# Reviewing an antibody Fv against a Curtobacterium MmyB-like protein

This site asks a binder to cover exposed nonpolar and aromatic side chains on helices while accommodating an acidic loop next door. The target is a Curtobacterium protein containing an MmyB-like transcription regulator ligand-binding domain.

Target sequence: MPWDRTSDAAFDEQVGSLPDATIVIDRYLDIVAANPLAEALSGALTVGSNLARSMFLDPVLHVTVDDWEHHAAVTVAALRGEVRAHPADRRYVDVVGELMTRSSWFVGDWVRTPLAVPPTSVIAFEHPTVGALTLRFVRLRRPSDEYVFVMWTGANRASIVALHQLSRLISQTPTSTTS

Starting Fv: VH: QVQLQQSDAELVKPGASVKISCKASGYTSDSRDFHWAKQKPEQGLEWIGYIKLEKGERKYNEKFKGKATLTADKSSSTAYMQLNSLTSEDSAVYFCKRKTTMHWGQGTTLTVSS VL: DIQMTQSPASLSVSVGETVTITCRASENLYNVIAWYQQKQGKSPQLLVYAGYVRRDGVPSRFSGSGSGTQYSLKINSLQSEDFGSYYCQHFMKRPETFGGGTRLEIK

A model of the two together, with the target as the first chain:
């Protein structure tokens, strides 16, 4: 079964063709695909990372993300929704158990009444290369699919320009001279 | 290129009120929260509170509840702090700052003198 | 409230020496802490955030470290322009309190 339809390569191709910064997450909030622009936005948006772990355990995000408390609470709400929907799934014990042990914020958010998880929102943060960014993002889930596509765009002209600058920096990677 | 420009120094009498402004420029229009801090001469810094530019959500250090009132104008990207019932203990430099960039305004010196 | 105890309160040292300033918190900060330098008459300027990340343009002689409740700012090979006051601040919960400050004087 080396050609199974669950291959991350299929998601990599889909998001790699998109012009906007895009990731795909599974129901554990693990990132299973990310295009280069998404990875350039944050180290937290790389394949193999977990959005909940990054939100609560990465002090850079805590410090540089505007209204971090709100985004942290929404992340917990998303995770709790999945845990309630799949109570027998032991993989959630690992994610939740680590965060309960390592983050007092996670503990506090976990026991509170969850916020709604909005399909669209805005996030503002300080980027180490291009400065302040205000981005609009959407969460897209097909009805029968456990995966969520998350896509970011500039919420204002300055952020649109900064994203274009970041995209240009990515494209300046050295190439082999075979022609 | 981020700049926080605060209003000029104030000299006021005890019992008066003052309103200090902090205007953000060079930011995107979605500057979300402004934080305020107090520094008395030769002393440490105290966190006063914050206000979110959108919808005006605010929180205060308990020490400053009743003393400080935070407001904001989203259209001008300006935050305001009103200080009431001034005493000599309120004489200080007041800073606004942005948490995400850790950028500080230049400070506004308030002198309360009879 | 998280109490922040910064030490030393003041320090007199010579150019070229190494200085360590510490902040102790009453609760775990998880590296959600920043360090500032403040010159007399000026606003504080960010040196280090997230416990250990230097702001762009800050000389490499400045470094932050720590975990749990104890954090340090180290200045190697002190320069004459390093005079001033230094503060830590946490962002773990409200109020986002500051350390009491360290006044660094060069002899």
């Amino acid at each position: 079964m080396p050609w199974d339809r669950t291959s991350d390569a299929a998601f990599d191709e889909q998001v790699g063709s998109l012009p906007d910064a895009t990731i795909v997450i599974d129901r554990y909030l693990d990132i299973v695909a990310a295009n280069p622009l998404a990875e350039a936005l944050s180290g937290a948006l790389t394949v193999g990372s977990n959005l909940a772990r990054s939100m609560f355990l990465d002090p850079v995000l805590h410090v540089t993300v505007d209204d971090w408390e709100h985004h942290a609470a929404v992340t917990v709400a998303a995770l709790r929704g999945e845990v309630r929907a799949h109570p027998a799934d032991r993989r959630y014990v690992d994610v939740v158990g680590e965060l309960m042990t390592r983050s007092s914020w996670f503990v506090g958010d976990w026991v509170r009444t969850p916020l709604a998880v909005p399909p669209t929102s805005v996030i503002a943060f300080e980027h180490p290369t291009v400065g302040a960014l205000t981005l609009r993002f959407v969460r897209l889930r097909r009805p029968s699919d456990e995966y969520v596509f998350v896509m970011w765009t500039g919420a204002n002209r300055a952020s649109i320009v900064a994203l274009h600058q970041l995209s240009r920096l990515i494209s300046q990677t050295p190439t082999s001279t075979t022609s | 290129q981020v700049q926080l420009q605060q209003s000029d120094a104030e000299l006021v009498k005890p019992g008066a009120s003052v309103k200090i402004s902090c205007k953000a420029s060079g930011y995107t229009s979605d500057s979300r929260d402004f934080h305020w801090a107090k520094q008395k001469p030769e002393q440490g810094l105290e966190w006063i509170g914050y206000i979110k530019l959108e919808k005006g959500e605010r929180k205060y250090n308990e020490k400053f509840k009743g003393k400080a009132t935070l407001t904001a104008d989203k259209s001008s990207s300006t935050a305001y702090m009103q200080l009431n019932s001034l005493t000599s203990e309120d004489s200080a430099v007041y800073f606004c700052k942005r948490k995400t960039t850790m950028h500080w305004g230049q400070g506004t010196t308030l002198t309360v003198s009879s | 409230d998280i109490q922040m105890t910064q030490s030393p309160a003041s320090l007199s040292v010579s150019v070229g020496e190494t200085v360590t300033i510490t902040c102790r918190a009453s609760e775990n900060l998880y590296n959600v802490i920043a360090w500032y330098q403040q010159k007399q008459g000026k606003s504080p300027q960010l040196l280090v955030y997230a416990g250990y990340v230097r702001r762009d343009g800050v000389p490499s002689r400045f470094s932050g470290s720590g975990s749990g409740t104890q954090y340090s700012l180290k200045i190697n090979s002190l320069q004459s322009e390093d005079f001033g006051s230094y503060y830590c601040q946490h962002f773990m919960k409200r109020p986002e309190t500051f350390g009491g400050g360290t006044r660094l004087e060069i002899k």

All structures and outcomes here are computed predictions, not laboratory measurements. Numbering runs sequentially along each chain. Binder residues are marked heavy or light, and all others belong to the target.

Initially, the light chain covers P59, V60, H62, V63, T64 and W105, while heavy K52 forms a salt bridge with D67 and light R94 with E69. Each variant is compared with the parent, the best design so far.

## 1. Heavy 98 and light 56

After R to M at heavy position 98 and D to N at light position 56, the binder is predicted to bind as before. The old residues only graze D66 and P128, respectively, and neither replacement holds a contact, so these charges seem dispensable. The parent stays.

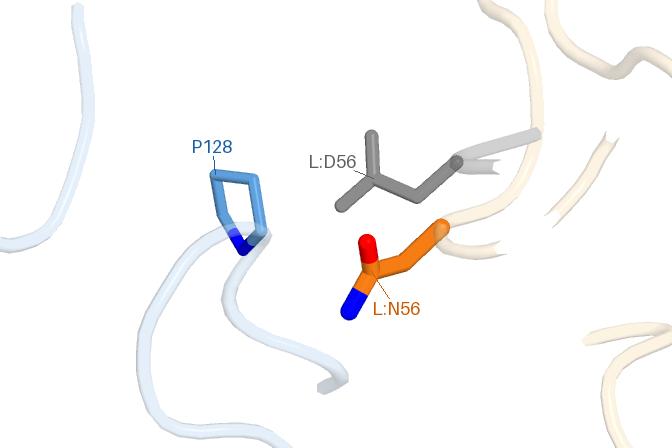
D to N at light position 56 near P128, with the old side chain gray, the new one orange and target residues blue. These views use one predicted model apiece and draw its polar contacts as dashes; the discussion ignores those that don't recur across predictions.

## 2. Heavy 54 and light 92

With E to Y at heavy position 54 and M to Y at light position 92, predicted binding improves. Light Y92 keeps methionine's packing on W105, adds packing on H62, and hydrogen bonds to S104 and the W105 backbone. Its ring plausibly suits these aromatic neighbors. Heavy 54 has no lasting contact either way, though its contribution is not isolated. Both edits carry forward.

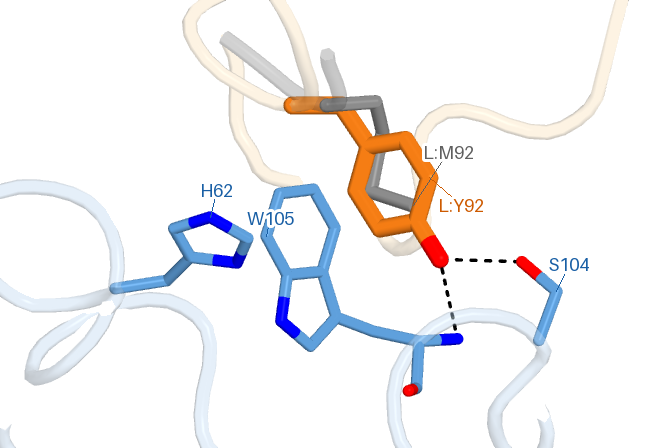
M to Y at light position 92, with H62, S104 and W105.

## 3. Light 31 and 93

Relative to the parent, N to Y at light position 31 with K to I at light position 93 seems to disfavor complex formation. Light Y31 rests on P59 as asparagine does, and light I93 packs on W105, which lysine only brushes. Heavy T28 loses its hydrogen bond to N156, but the contacts offer no clear explanation. Both edits are dropped.

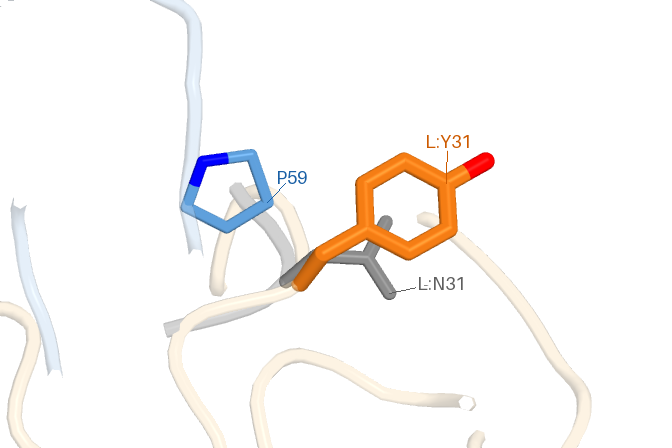
N to Y at light position 31, beside P59.

## 4. Heavy 33 and light 32

Introducing D to E at heavy position 33 and V to I at light position 32 impairs predicted binding. Despite a backbone hydrogen bond to D66, the longer heavy E33 brings negative charge near D66, D67 and E69. Light I32 keeps P59 and H62 but loses V63, and light Y92 slips off H62. Repulsion, crowding or both may be responsible. Neither edit is kept.

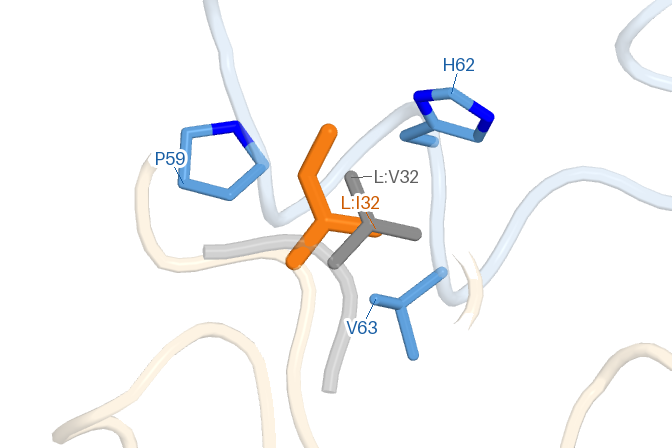
V to I at light position 32, with P59, H62 and V63.

## 5. Light 30 and 56

After Y to R at light position 30 and D to S at light position 56, predicted binding holds level. Light R30 packs on R102 and hydrogen bonds to its backbone, where tyrosine only skims the surface. The paired positive charges and hydrogen bonds lost elsewhere may offset this. Light 56 remains peripheral, and the parent stands.

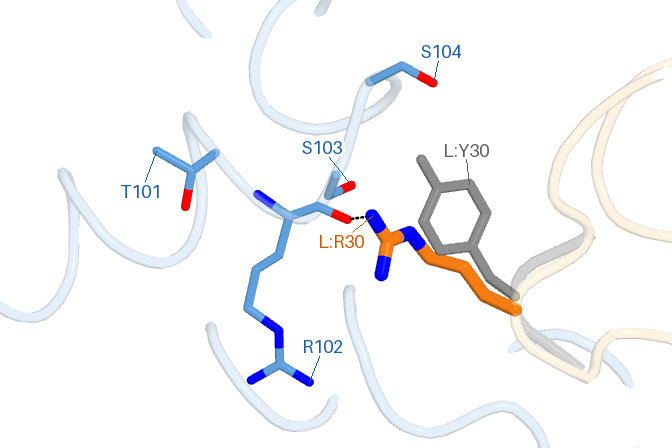
Y to R at light position 30, with T101, R102, S103 and S104.

## 6. Heavy 32 and light 30

For R to I at heavy position 32 with Y to N at light position 30, the prediction is improved binding. Heavy 32 grazes D66 before and after, while light 30 shifts its faint contacts from R102, S103 and S104 toward F56 and L57. Hydrogen bonds to N156 and the W105 backbone disappear, so the contacts leave the gain unexplained. This becomes the parent.

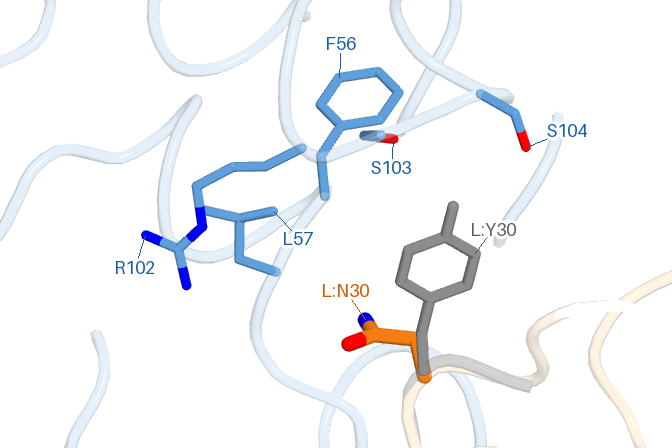
Y to N at light position 30, with F56, L57, R102, S103 and S104.

## 7. Light 49

Against the parent, Y to F at light position 49 is predicted to disfavor the complex. Both framework rings pack on V63 and T64, while heavy K52 loses packing on D67. This lone edit suggests the hydroxyl matters, although no hydrogen bond to the target shows why. Tyrosine stays.

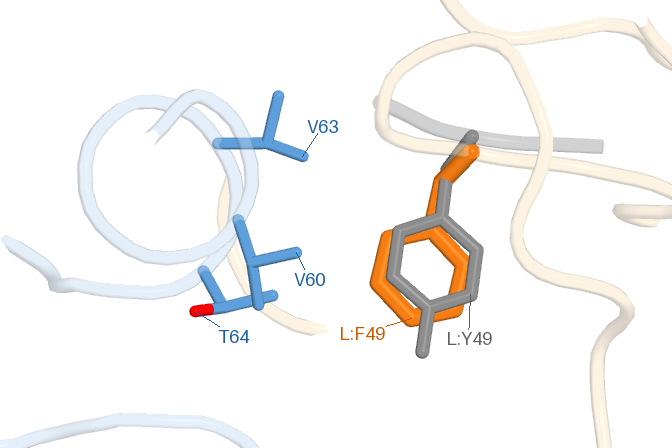
Y to F at light position 49, with V60, V63 and T64.

## 8. Light 30 and 52

Introducing N to F at light position 30 and Y to F at light position 52 weakens modelled binding. Light F30 only brushes P59 and R102, and light F52 loses tyrosine's slight touch on P59. Trading polar groups for nonpolar surface that stays unburied may be costly. Both edits are discarded.

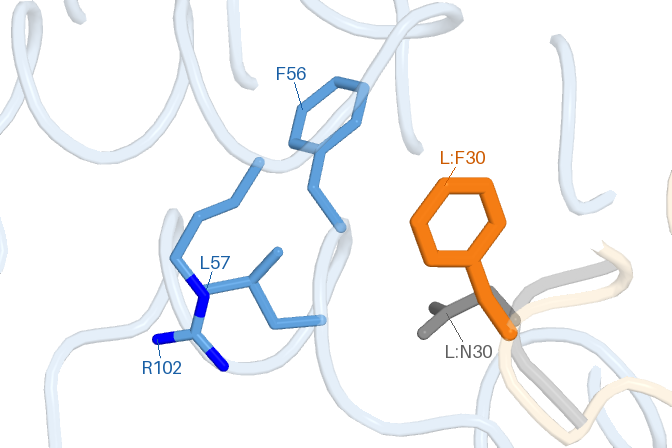
N to F at light position 30, with F56, L57 and R102.

## 9. Heavy 27 and light 92

After Y to F at both heavy position 27 and light position 92, the binder is expected to bind much as before. Heavy 27 stays off the interface. Light F92 loses the hydrogen bond to S104 but still packs on H62 and W105, suggesting that the ring matters more than the hydroxyl. The parent is retained.

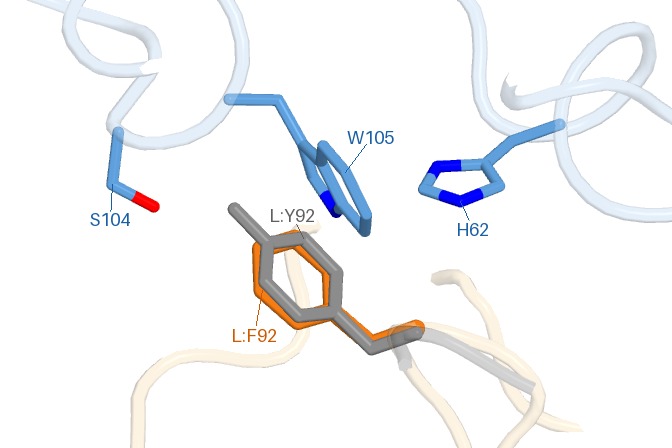
Y to F at light position 92, with H62, S104 and W105.

## 10. Light 91

For F to L at light position 91, the computed outcome is better binding. In the parent, phenylalanine only grazes H62, whereas leucine packs on V63. Heavy S31 gains packing on D66 and light K93 on W105, while light V32 and light Y49 give up V63, the latter also easing off T64. The smaller, branched side chain probably lets the interface settle differently. The edit carries forward.

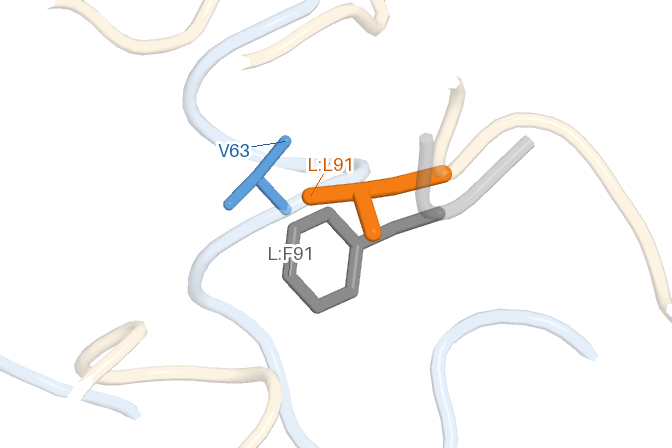
F to L at light position 91, beside V63.

## 11. Light 31 and 52

Relative to the parent, N to G at light position 31 with Y to W at light position 52 seems to leave complex formation unaffected. Light G31 has only a faint contact with P59 where asparagine packs, and light W52 loses tyrosine's marginal one. Neither contact appears essential. The parent stays.

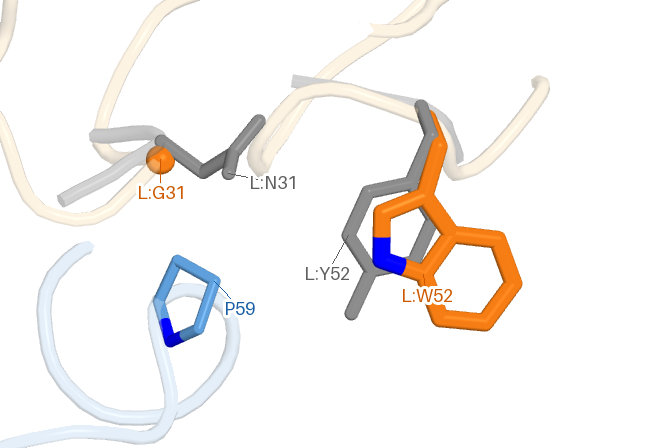
N to G at light position 31 and Y to W at light position 52, near P59.

## 12. Light 49 and 92

Introducing Y to I at light position 49 and Y to G at light position 92 severely impairs predicted binding. Light I49 packs on V63, which tyrosine now only skims. Light G92 has a backbone hydrogen bond to W105 but loses the ring's packing on H62 and W105 and the bond to S104. That is a plausible cause, though light 49 is also sensitive. Both edits are dropped.

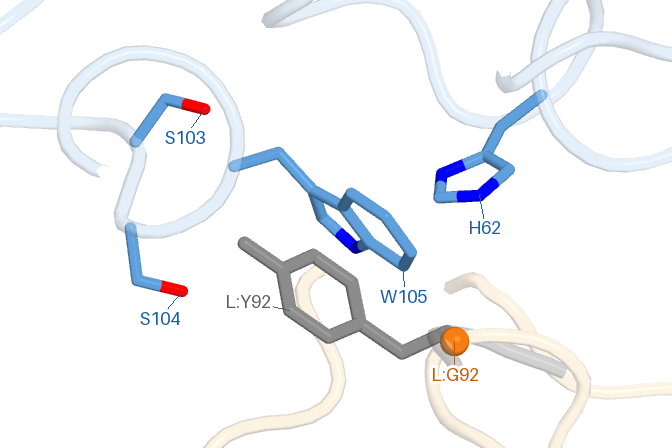
Y to G at light position 92, with H62, S103, S104 and W105.

## 13. Heavy 31 and 101

After S to Y at heavy position 31 and T to P at heavy position 101, predicted binding is about the same. Heavy Y31 exchanges serine's hydrogen bond and packing with D66 for packing on strand residues V122, A124 and T134, perhaps an even trade. Heavy P101 rests on E126 as threonine does. Neither edit is adopted.

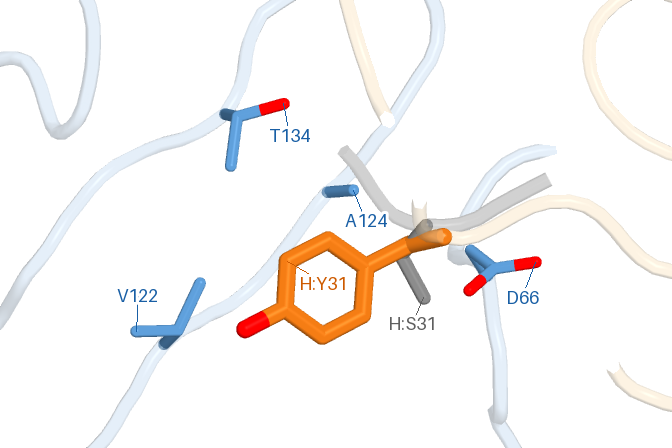
S to Y at heavy position 31, with D66, V122, A124 and T134.

## 14. Heavy 29 and 31

For S to L at heavy position 29 with S to K at heavy position 31, modelled binding is essentially unaltered. Heavy L29 loses faint contacts with A124, A132 and T134. Heavy K31 packs on D66 but loses the hydrogen bond and forms no salt bridge, so its charge seems to add little. The parent stands.

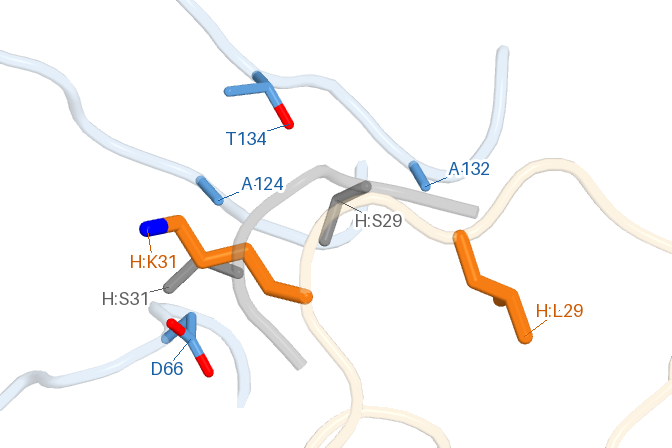
S to K at heavy position 31 and S to L at heavy position 29, with D66, A124, A132 and T134.

## 15. Light 32 and 50

Against the parent, V to L at light position 32 with A to L at light position 50 is predicted to disfavor the complex strongly. Light V32 packs on P59 and H62, and light A50 on P59 and V60. With both enlarged, no reliable binding pose emerges. Crowding against the helix is a reasonable inference, though neither edit is tested alone. Both are discarded.

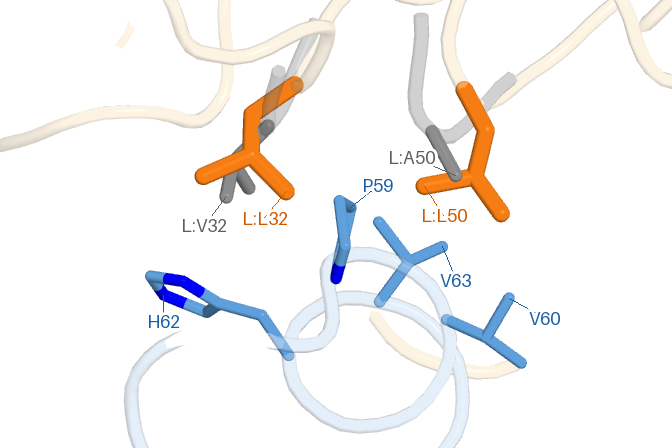
V to L at light position 32 and A to L at light position 50, with P59, V60, H62 and V63.

## 16. Heavy 31 and light 93

Introducing S to Y at heavy position 31 and K to R at light position 93 has little effect on predicted binding. Heavy Y31 again reaches V122, A124 and T134, this time keeping the packing on D66 but not the hydrogen bond. Light R93 lies against W105 as lysine does, consistent with their similar chemistry. The parent is retained.

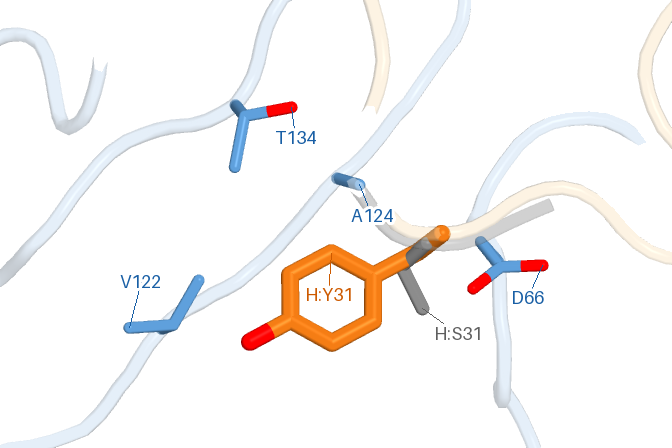
S to Y at heavy position 31, with D66, V122, A124 and T134.

## 17. Heavy 32

After I to L at heavy position 32, the binder is expected to bind as before. Neither isomer holds a target contact, which probably explains the indifference. Isoleucine stays.

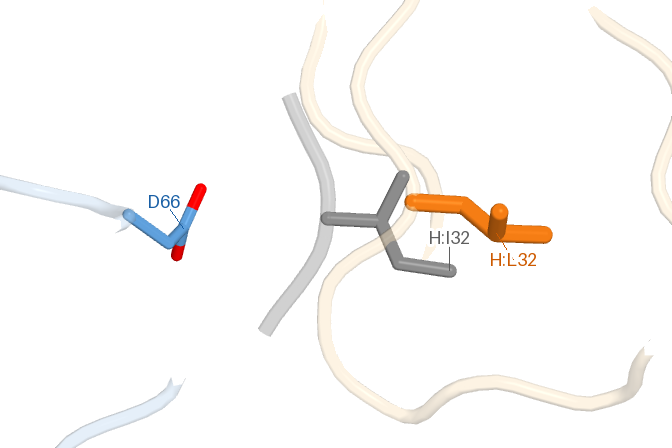
I to L at heavy position 32, near D66.

## The resulting design

Variant 10 is the best overall, with a confidently modelled interface and far better predicted binding than the start. It carries heavy I32 and Y54, and light N30, L91 and Y92.

Final Fv: VH: QVQLQQSDAELVKPGASVKISCKASGYTSDSIDFHWAKQKPEQGLEWIGYIKLYKGERKYNEKFKGKATLTADKSSSTAYMQLNSLTSEDSAVYFCKRKTTMHWGQGTTLTVSS VL: DIQMTQSPASLSVSVGETVTITCRASENLNNVIAWYQQKQGKSPQLLVYAGYVRRDGVPSRFSGSGSGTQYSLKINSLQSEDFGSYYCQHLYKRPETFGGGTRLEIK

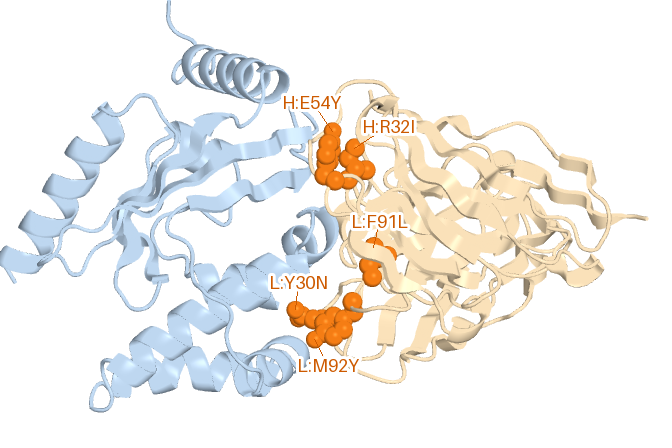
The final complex, target pale blue and binder pale orange, with side chains that differ from the start as orange spheres.

## What this target wants

The predictions favor a close fit along the helix from P59 to T64: small side chains at light 32 and 50, leucine at light 91 against V63, and an aromatic ring at light 92 against H62 and W105. Tyrosine is preferred to phenylalanine at light 49. The final model meets the acidic patch with positive charge, heavy K52 and K55 at D67 and light R94 at E69, though no edit tests these residues. Heavy 31 tolerates serine, tyrosine or lysine.

The predictions argue against enlarging light 32 and 50, removing the ring at light 92, or extending an acid toward D66, D67 and E69. Each warning comes from paired edits, so the individual costs remain uncertain.